The starting design is an 88-residue minibinder that rests its first two helices, and the loop after them, against strands and loops of a DUF5103 domain-containing protein from Hydrotalea.

The target, possibly one domain of that protein: MKRIYFLAFVFLVCGQLPALAQQNDTLPNFSVHALTKNKNQISWINPYPDCNQLVVQRSYDSLKFFTSIFSAQSPELVQNGFVDNQFTPGVTVYYRIFYVQQGGKYFFTASKSADNLRVMADAQKNNQILLPGQPLQNNETIIMFRIFNKERDSLLYMLEPKDYRHFKDSITTKTKDTLSIVAENEIILKRYIPKMVWKPSIFVFTNNKGYVTIALPNTKIHDYSVKFFNDKNEFVFQMNGIKDPYLVVDKSNFLHAGWFYFELYEDHHLQEKNKFYIEKDF

The starting binder: GKIERVELPLGPDYDEDEQRLALLEIIQLLYEEFGSTEAYKEFMKRLRNRGFDQEGIVDVIMDFAALFPQIQVSPTDKKLLFIIRMSN

Modelled complex:
Amino acid sequence: MKRIYFLAFVFLVCGQLPALAQQNDTLPNFSVHALTKNKNQISWINPYPDCNQLVVQRSYDSLKFFTSIFSAQSPELVQNGFVDNQFTPGVTVYYRIFYVQQGGKYFFTASKSADNLRVMADAQKNNQILLPGQPLQNNETIIMFRIFNKERDSLLYMLEPKDYRHFKDSITTKTKDTLSIVAENEIILKRYIPKMVWKPSIFVFTNNKGYVTIALPNTKIHDYSVKFFNDKNEFVFQMNGIKDPYLVVDKSNFLHAGWFYFELYEDHHLQEKNKFYIEKDF
Amino acid sequence: GKIERVELPLGPDYDEDEQRLALLEIIQLLYEEFGSTEAYKEFMKRLRNRGFDQEGIVDVIMDFAALFPQIQVSPTDKKLLFIIRMSN
Repeated sequence: MKRIYFLAFVFLVCGQLPALAQQNDTLPNFSVHALTKNKNQISWINPYPDCNQLVVQRSYDSLKFFTSIFSAQSPELVQNGFVDNQFTPGVTVYYRIFYVQQGGKYFFTASKSADNLRVMADAQKNNQILLPGQPLQNNETIIMFRIFNKERDSLLYMLEPKDYRHFKDSITTKTKDTLSIVAENEIILKRYIPKMVWKPSIFVFTNNKGYVTIALPNTKIHDYSVKFFNDKNEFVFQMNGIKDPYLVVDKSNFLHAGWFYFELYEDHHLQEKNKFYIEKDF
Repeated sequence: GKIERVELPLGPDYDEDEQRLALLEIIQLLYEEFGSTEAYKEFMKRLRNRGFDQEGIVDVIMDFAALFPQIQVSPTDKKLLFIIRMSN
């Protein structure tokens, strides 16, 4: 049984990497401090009064597989925090903050691990006083490294200098992305964009038995049509009013084997252009 | 509050038809919970852009799940476990 009927809330999601960031390049200052071997305090200062979502995430990898562990009930608060006590002790754990501003801009902080006992000295001998929501006192000015996209119009990460080596090692080990230092505190992250390896469509494809298939999850709600073109981009035929969620298209409509292209429309708006291959029966 | 679970087959030995049906099931659950939101529209756009690619599908699902605490996603080398608490 499958159903989705939660009240919608609207915000734009562009994926985890690369995140779009505001030109002001001010990110929430966030810190991770080990209170005990079983408790980490994550604290942040949010300078964005129009923030409508803020989520603390955790992973055991510095770059991937982050799980949401806390969603702030009042994301607009300037000073806030969260205490994590459900991580695996003895393994390096990484945290990051995901947050959304009005207008749909969103971004991720760089990840941090809880490994700096010197910063805990501001808690003065009594770490039990550091509660969620209390700001961290810091006796030193920390100059942050700023990591931008290739175009330098989006701030992707902001790191303390002590975290940069680990961040760089994780990038170079786990991805093919590159990092270039362009100023004392500024680094460019150039995403590796692999050469386009063609992938079949999820929705209009040739299945493993050689049948041209249209599989659409929402035919009861939307008006779907598909236009088919040959390998010279000439129109072949069109299907309208597709109401079956799983439909096999008769191969005789295509007249020959080879590559074919399609345009998938939902409510008269183009959704996808892709191709599929029809094998010869030999 | 009903909890829905879907297992999406992964790995080199997957049955493609089972994987496609499981993916369609996840899309239907996400439509039911988020269908008129801009978040769902962006999810579908990214899914279409990545095509039928195991790494891409997992990435898009995990990116979306990171935005909503009612969704839990647990990938392994053989499957992705998708869990969602529906709002009713």

All structures and binding changes here are a computational model's predictions, not experimental observations.

Along binder helix 1, R20, L23, L24, I27, Q28 and Y31 meet a target surface that includes I202, F203, F205, P217 and N218. From helix 2, L47 lies against the target's I202 and R48 reaches its Q271. In the following loop, F52 forms a backbone hydrogen bond with target P200, and D53 makes a salt bridge with target K199. Each design is made from, and compared with, the best so far, called the incumbent. Mutations are always in the binder.

What does R20Y, in helix 1, do to the starting design?

Prediction: The design is expected to be a far weaker binder. R20 hydrogen-bonds to the backbone of target S201 and I202 and leans on F205, whereas the tyrosine variant cannot be placed reliably. A rigid ring probably cannot reproduce the way arginine's long side chain reaches backbone oxygens.

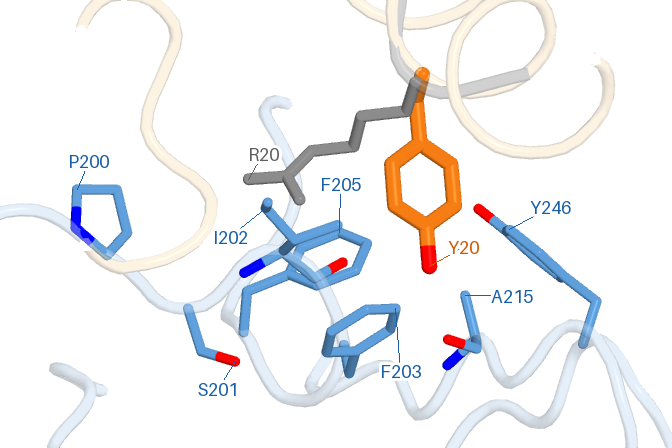
R20Y overlaid on the earlier pose near target S201, I202 and F205, with the old side chain gray, the new one orange and target residues blue. In every panel, a dashed line is a polar contact in that particular model; the text follows the consensus of the predictions, so the two can differ.

How does the loop mutation F68W fare?

Prediction: It is predicted to be about neutral, and the starting design remains the incumbent. The binder adopts a different pose, but neither aromatic side chain keeps a steady hold on the target, so the larger ring seems to add little.

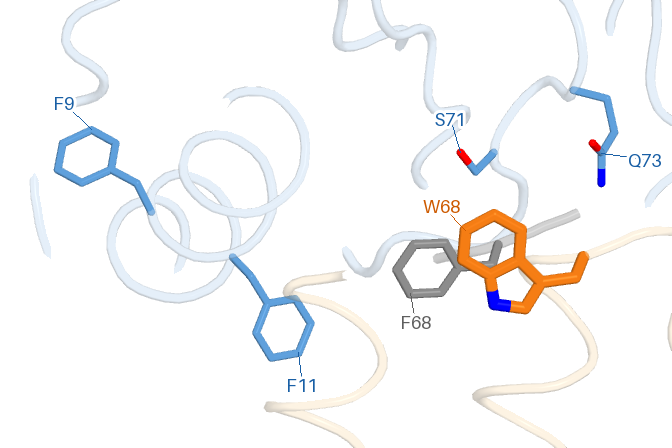
F68W with target F9, F11, S71 and Q73.

What if E33M in helix 1 is combined with R46M in helix 2?

Prediction: The pair comes out far behind in the prediction. Binder E33 has no stable target partner and R46 only grazes target Y106, yet replacing both with methionine leaves no dependable pose. These sparse contacts do not explain the loss, and neither mutation can be singled out.

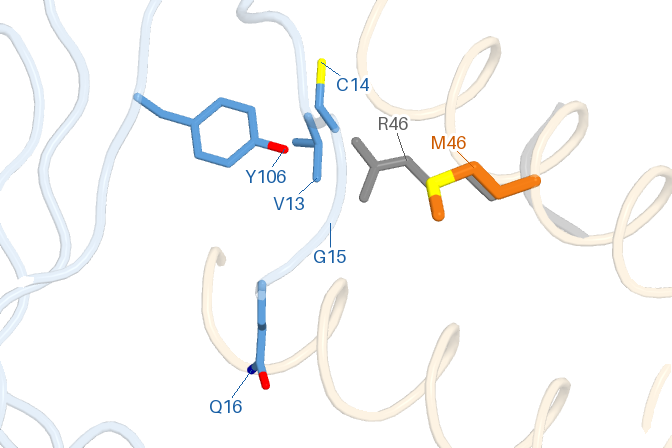
R46M overlaid on the earlier pose, with target V13, C14, Q16 and Y106.

What comes of D17E, which lengthens an acidic side chain in helix 1?

Prediction: This design is predicted to bind more tightly and becomes the incumbent. D17 merely brushes target N208, while E17, in a shifted pose, rests against target Y246. The extra methylene plausibly supplies the reach to meet that ring while keeping the same charge.

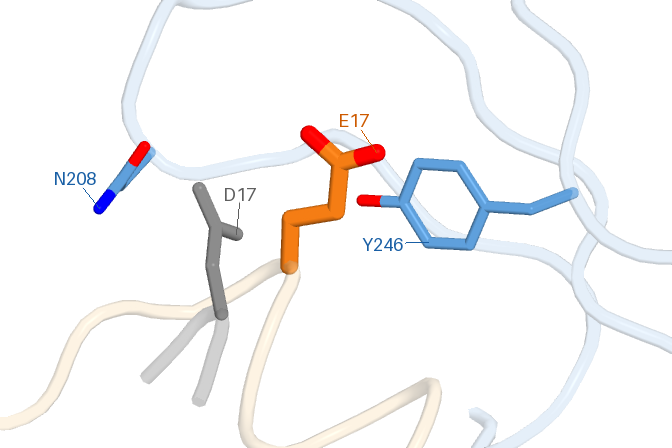
D17E with target N208 and Y246.

With E17 in place, what is the effect of L23Y in helix 1?

Prediction: The mutation is predicted to be strongly deleterious. Leucine sits against target I202, a natural match of aliphatic side chains, but tyrosine finds no lasting contact. The binder shifts, and its D53 loses the salt bridge to target K199. The ring may be too bulky for the space leucine fills.

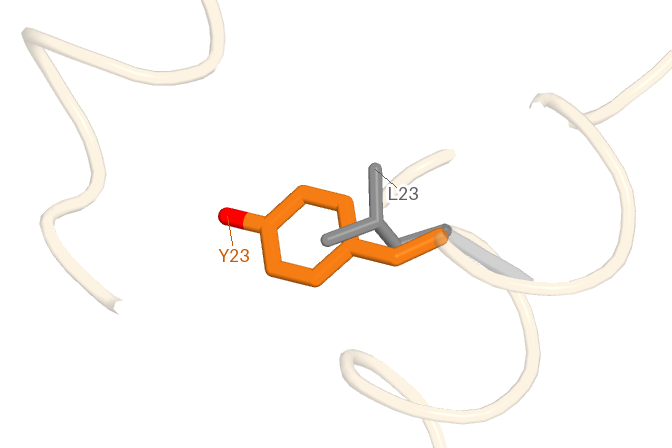
L23Y with the old binder overlaid on the new pose and no target residue near enough to draw.

How do the neighbouring mutations L23V and L24V do together?

Prediction: The design is predicted to bind more weakly. V23 only skims target I202. In the incumbent, L24 spreads over target F203, A215, L216 and P217, but V24 retains just P217, and the pose is different. Shorter side chains appear to leave this hydrophobic surface less well covered, though the pair does not reveal each mutation's share.

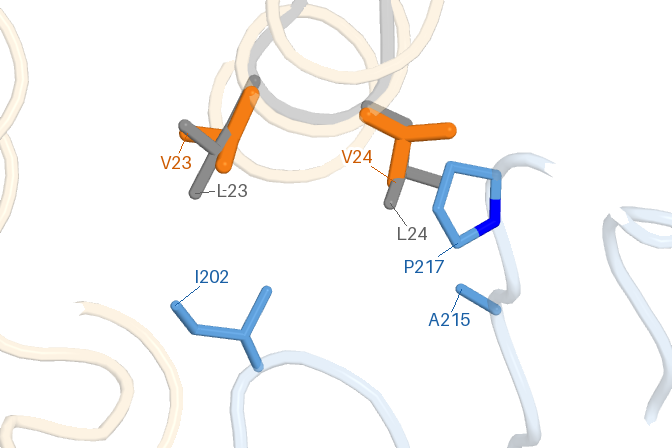
L23V and L24V with target I202, A215 and P217, the old binder overlaid on the new pose.

And L24V by itself?

Prediction: It comes out behind the incumbent in the prediction. V24 again holds only target P217, and a hydrogen bond gained between binder Y40 and target N218 in the shifted pose does not make up the difference. Shortening this side chain is enough to carry a cost, which suggests that leucine's reach matters as well as its hydrophobicity.

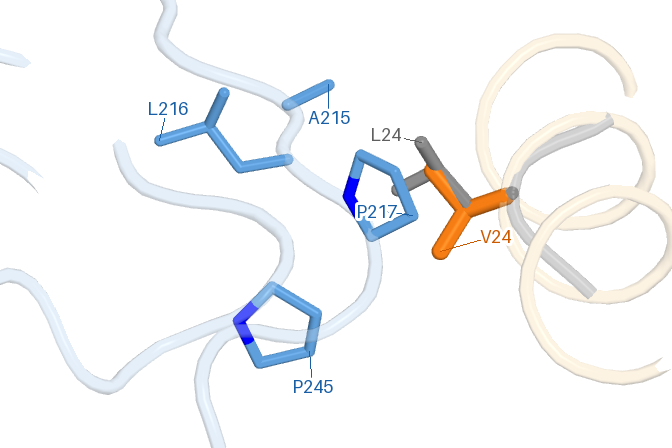
L24V with target A215, L216, P217 and P245, the old binder overlaid on the new pose.

What happens when N49E adds a negative charge to helix 2?

Prediction: The mutation is predicted to be beneficial and joins D17E in the incumbent. The pose shifts, but neither asparagine nor glutamate steadily engages the target, so direct contacts offer no explanation. Glutamate's greater preference for helices is one possible contribution.

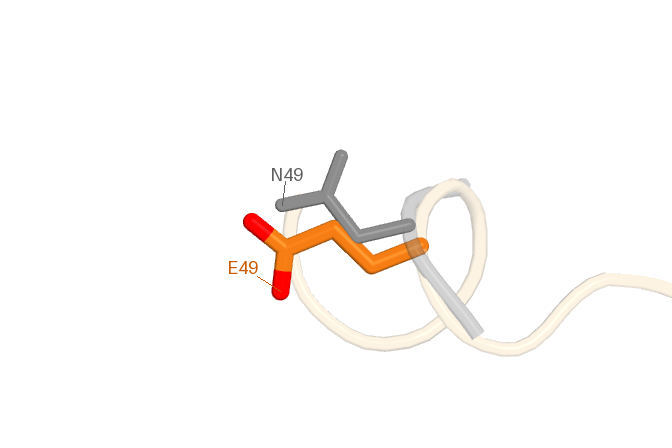
N49E with the old binder overlaid on the new pose and no target residue within drawing range.

How does this incumbent respond to R20L?

Prediction: It is predicted to bind much more weakly with leucine there. Arginine's hydrogen bonds to the backbone of target S201 and I202 are beyond a leucine side chain, and no trustworthy pose emerges. Together with R20Y, this suggests that offering target F205 a hydrophobic neighbour cannot replace arginine's polar tip.

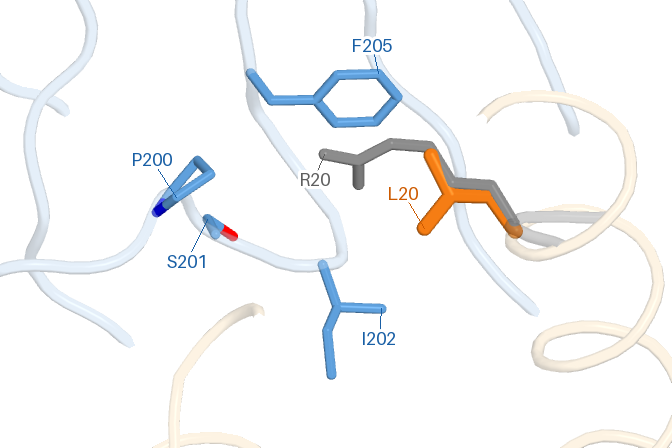
R20L overlaid on the earlier pose, with target P200, S201, I202 and F205.

What about I27W, farther along helix 1?

Prediction: A far weaker binder is expected. I27 nestles against target F203 and P217, while the tryptophan design has no well-defined placement. Both side chains are hydrophobic, so size and shape are the likely problem: an indole may hold the helix away from the surface.

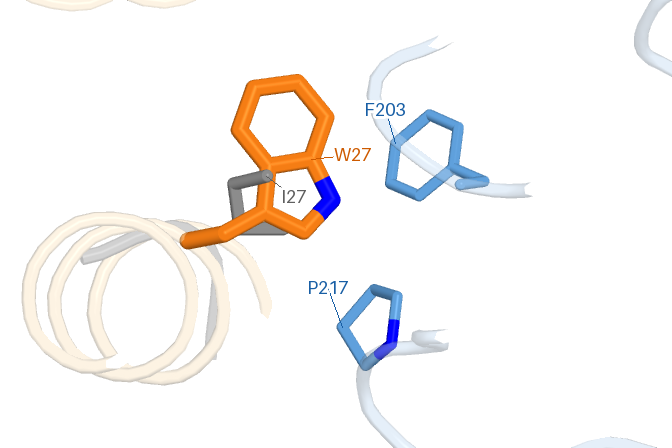
I27W overlaid on the earlier pose, with target F203 and P217.

Where does G51F, in the loop after helix 2, leave the design?

Prediction: It falls far behind in the prediction. Glycine lies lightly against target K199, P200 and I202. Phenylalanine does pack against I202, but as the binder moves, its L23 loses that same residue, L24 loses target F203, and R20 loses its hydrogen bond to target S201 while picking up contact with Y246. The new packing seems to come at the expense of helix 1's fit.

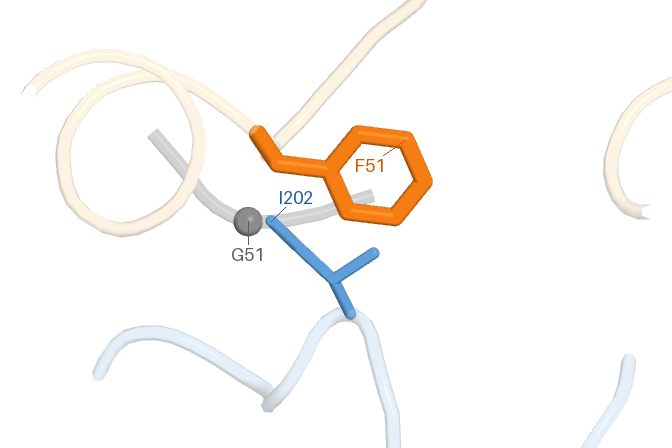
G51F with target I202, the old binder overlaid on the new pose.

What follows from pairing L23H in helix 1 with R48W in helix 2?

Prediction: The combination is predicted to be highly deleterious. In the incumbent, L23 meets target I202, and R48 hydrogen-bonds to target Q271 while lying along Q271 and E272. The variant's pose is too uncertain to read. Histidine may be too polar for the first site and tryptophan ill-suited to the second, but their effects cannot be separated.

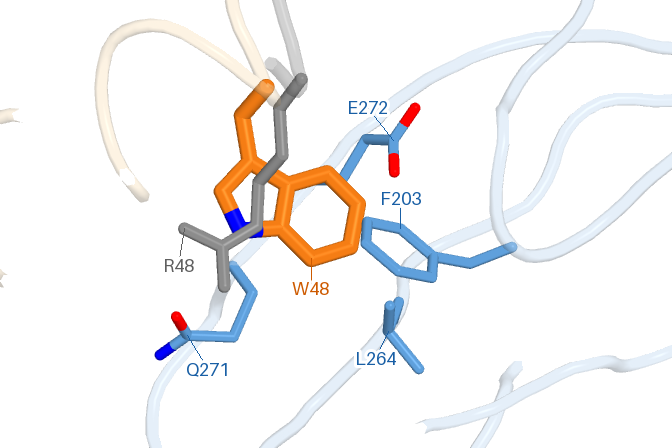
R48W overlaid on the earlier pose, with target F203, L264, Q271 and E272.

How does Y40N, in helix 2, compare?

Prediction: This design is expected to be a much weaker binder. Y40 makes only glancing contact with target N218 in the incumbent, yet with asparagine the binder has no reliable position. So light a contact hardly accounts for the result; the ring may help support the binder's own helices.

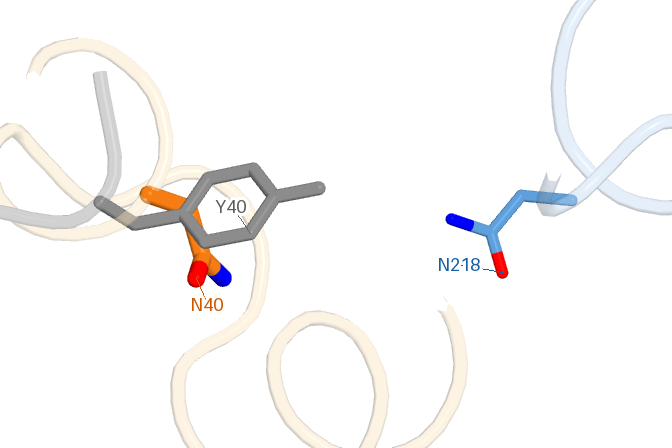
Y40N overlaid on the earlier pose, with target N218.

What does the conservative loop mutation D77E bring?

Prediction: The design is predicted to bind more weakly. Neither acid has a persistent target contact, and the shifted pose even brings binder I57 against target I202. The contacts leave this outcome unexplained.

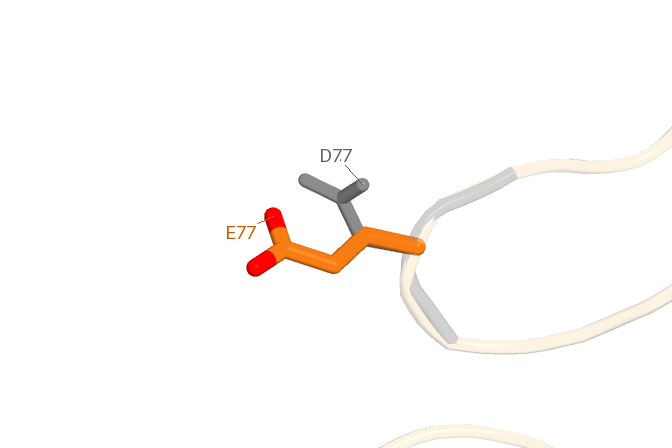
D77E with the old binder overlaid on the new pose and no target residue close enough to show.

What is the result of Q28D in helix 1 together with R50A in helix 2?

Prediction: The pair comes out ahead in the prediction, and both mutations are carried forward. Where Q28 rests on target P217, D28 hydrogen-bonds to the backbone of target N218. Position 50 stays at the fringe of target K199 with either side chain. As the pose shifts, binder I57 gains target I202 and binder M44 leaves target F203. The new hydrogen bond may help, as may removing a positive charge near a lysine, but neither mutation is tested alone.

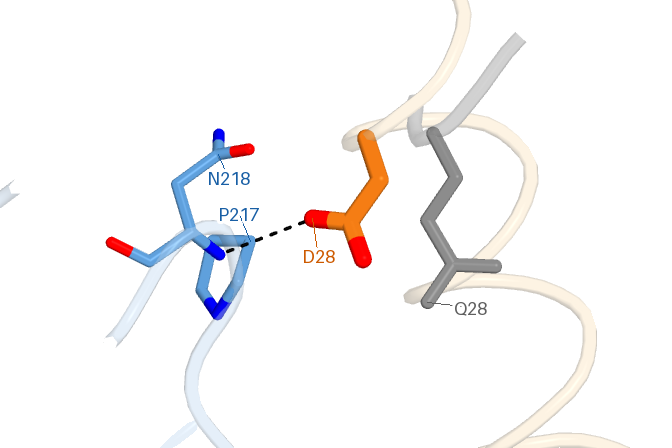
Q28D with target P217 and N218.

What does Y31E, near the end of helix 1, change?

Prediction: It is predicted to be deleterious, so the incumbent stands. Y31 lies across target N218, I221 and H222. Glutamate hydrogen-bonds to N218 and H222 and still touches H222, but gives up I221. In the shifted pose, binder D28 adds packing and a hydrogen bond with target N218, and R20 reaches target Y246. The added polar contacts apparently do not repay the loss of the ring's broad surface.

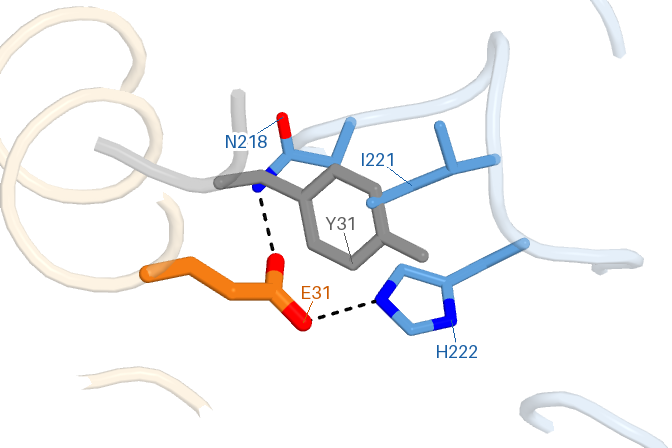
Y31E with target N218, I221 and H222.

The best design overall carries D17E, Q28D, N49E and R50A. It is predicted to bind far more tightly than the start, and its interface is modelled with confidence.

Its sequence: GKIERVELPLGPDYDEEEQRLALLEIIDLLYEEFGSTEAYKEFMKRLREAGFDQEGIVDVIMDFAALFPQIQVSPTDKKLLFIIRMSN

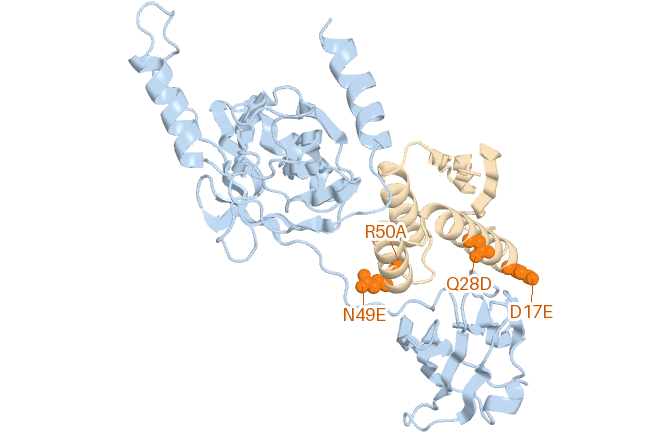
The whole final complex, with the target pale blue, the binder pale orange and side chains that differ from the start as orange spheres.

What does this target want from a binder?

The predictions favor an interface built on helix 1. They prefer arginine at position 20 to hydrogen-bond with the backbone of target S201 and I202, then medium-sized aliphatic residues: L23 on target I202, L24 on target A215, L216 and P217, and I27 on target F203 and P217. Flanking these, E17 reaches target Y246, and the ring of Y31 covers target N218, I221 and H222. D28, bonded to the target backbone at N218, is favored in combination with A50.

Beyond that helix, the best model surrounds target I202 with binder L47, F52 and I57, and pairs R48 with target Q271 and D53 with target K199. The predictions also prefer Y40, E49 and D77 to the alternatives tried, despite little or no direct contact.

They disfavor replacing R20 with tyrosine or leucine, placing bulky rings at binder positions 23, 27 or 51, shortening L24, and trading the packing of Y31 for glutamate's hydrogen bonds.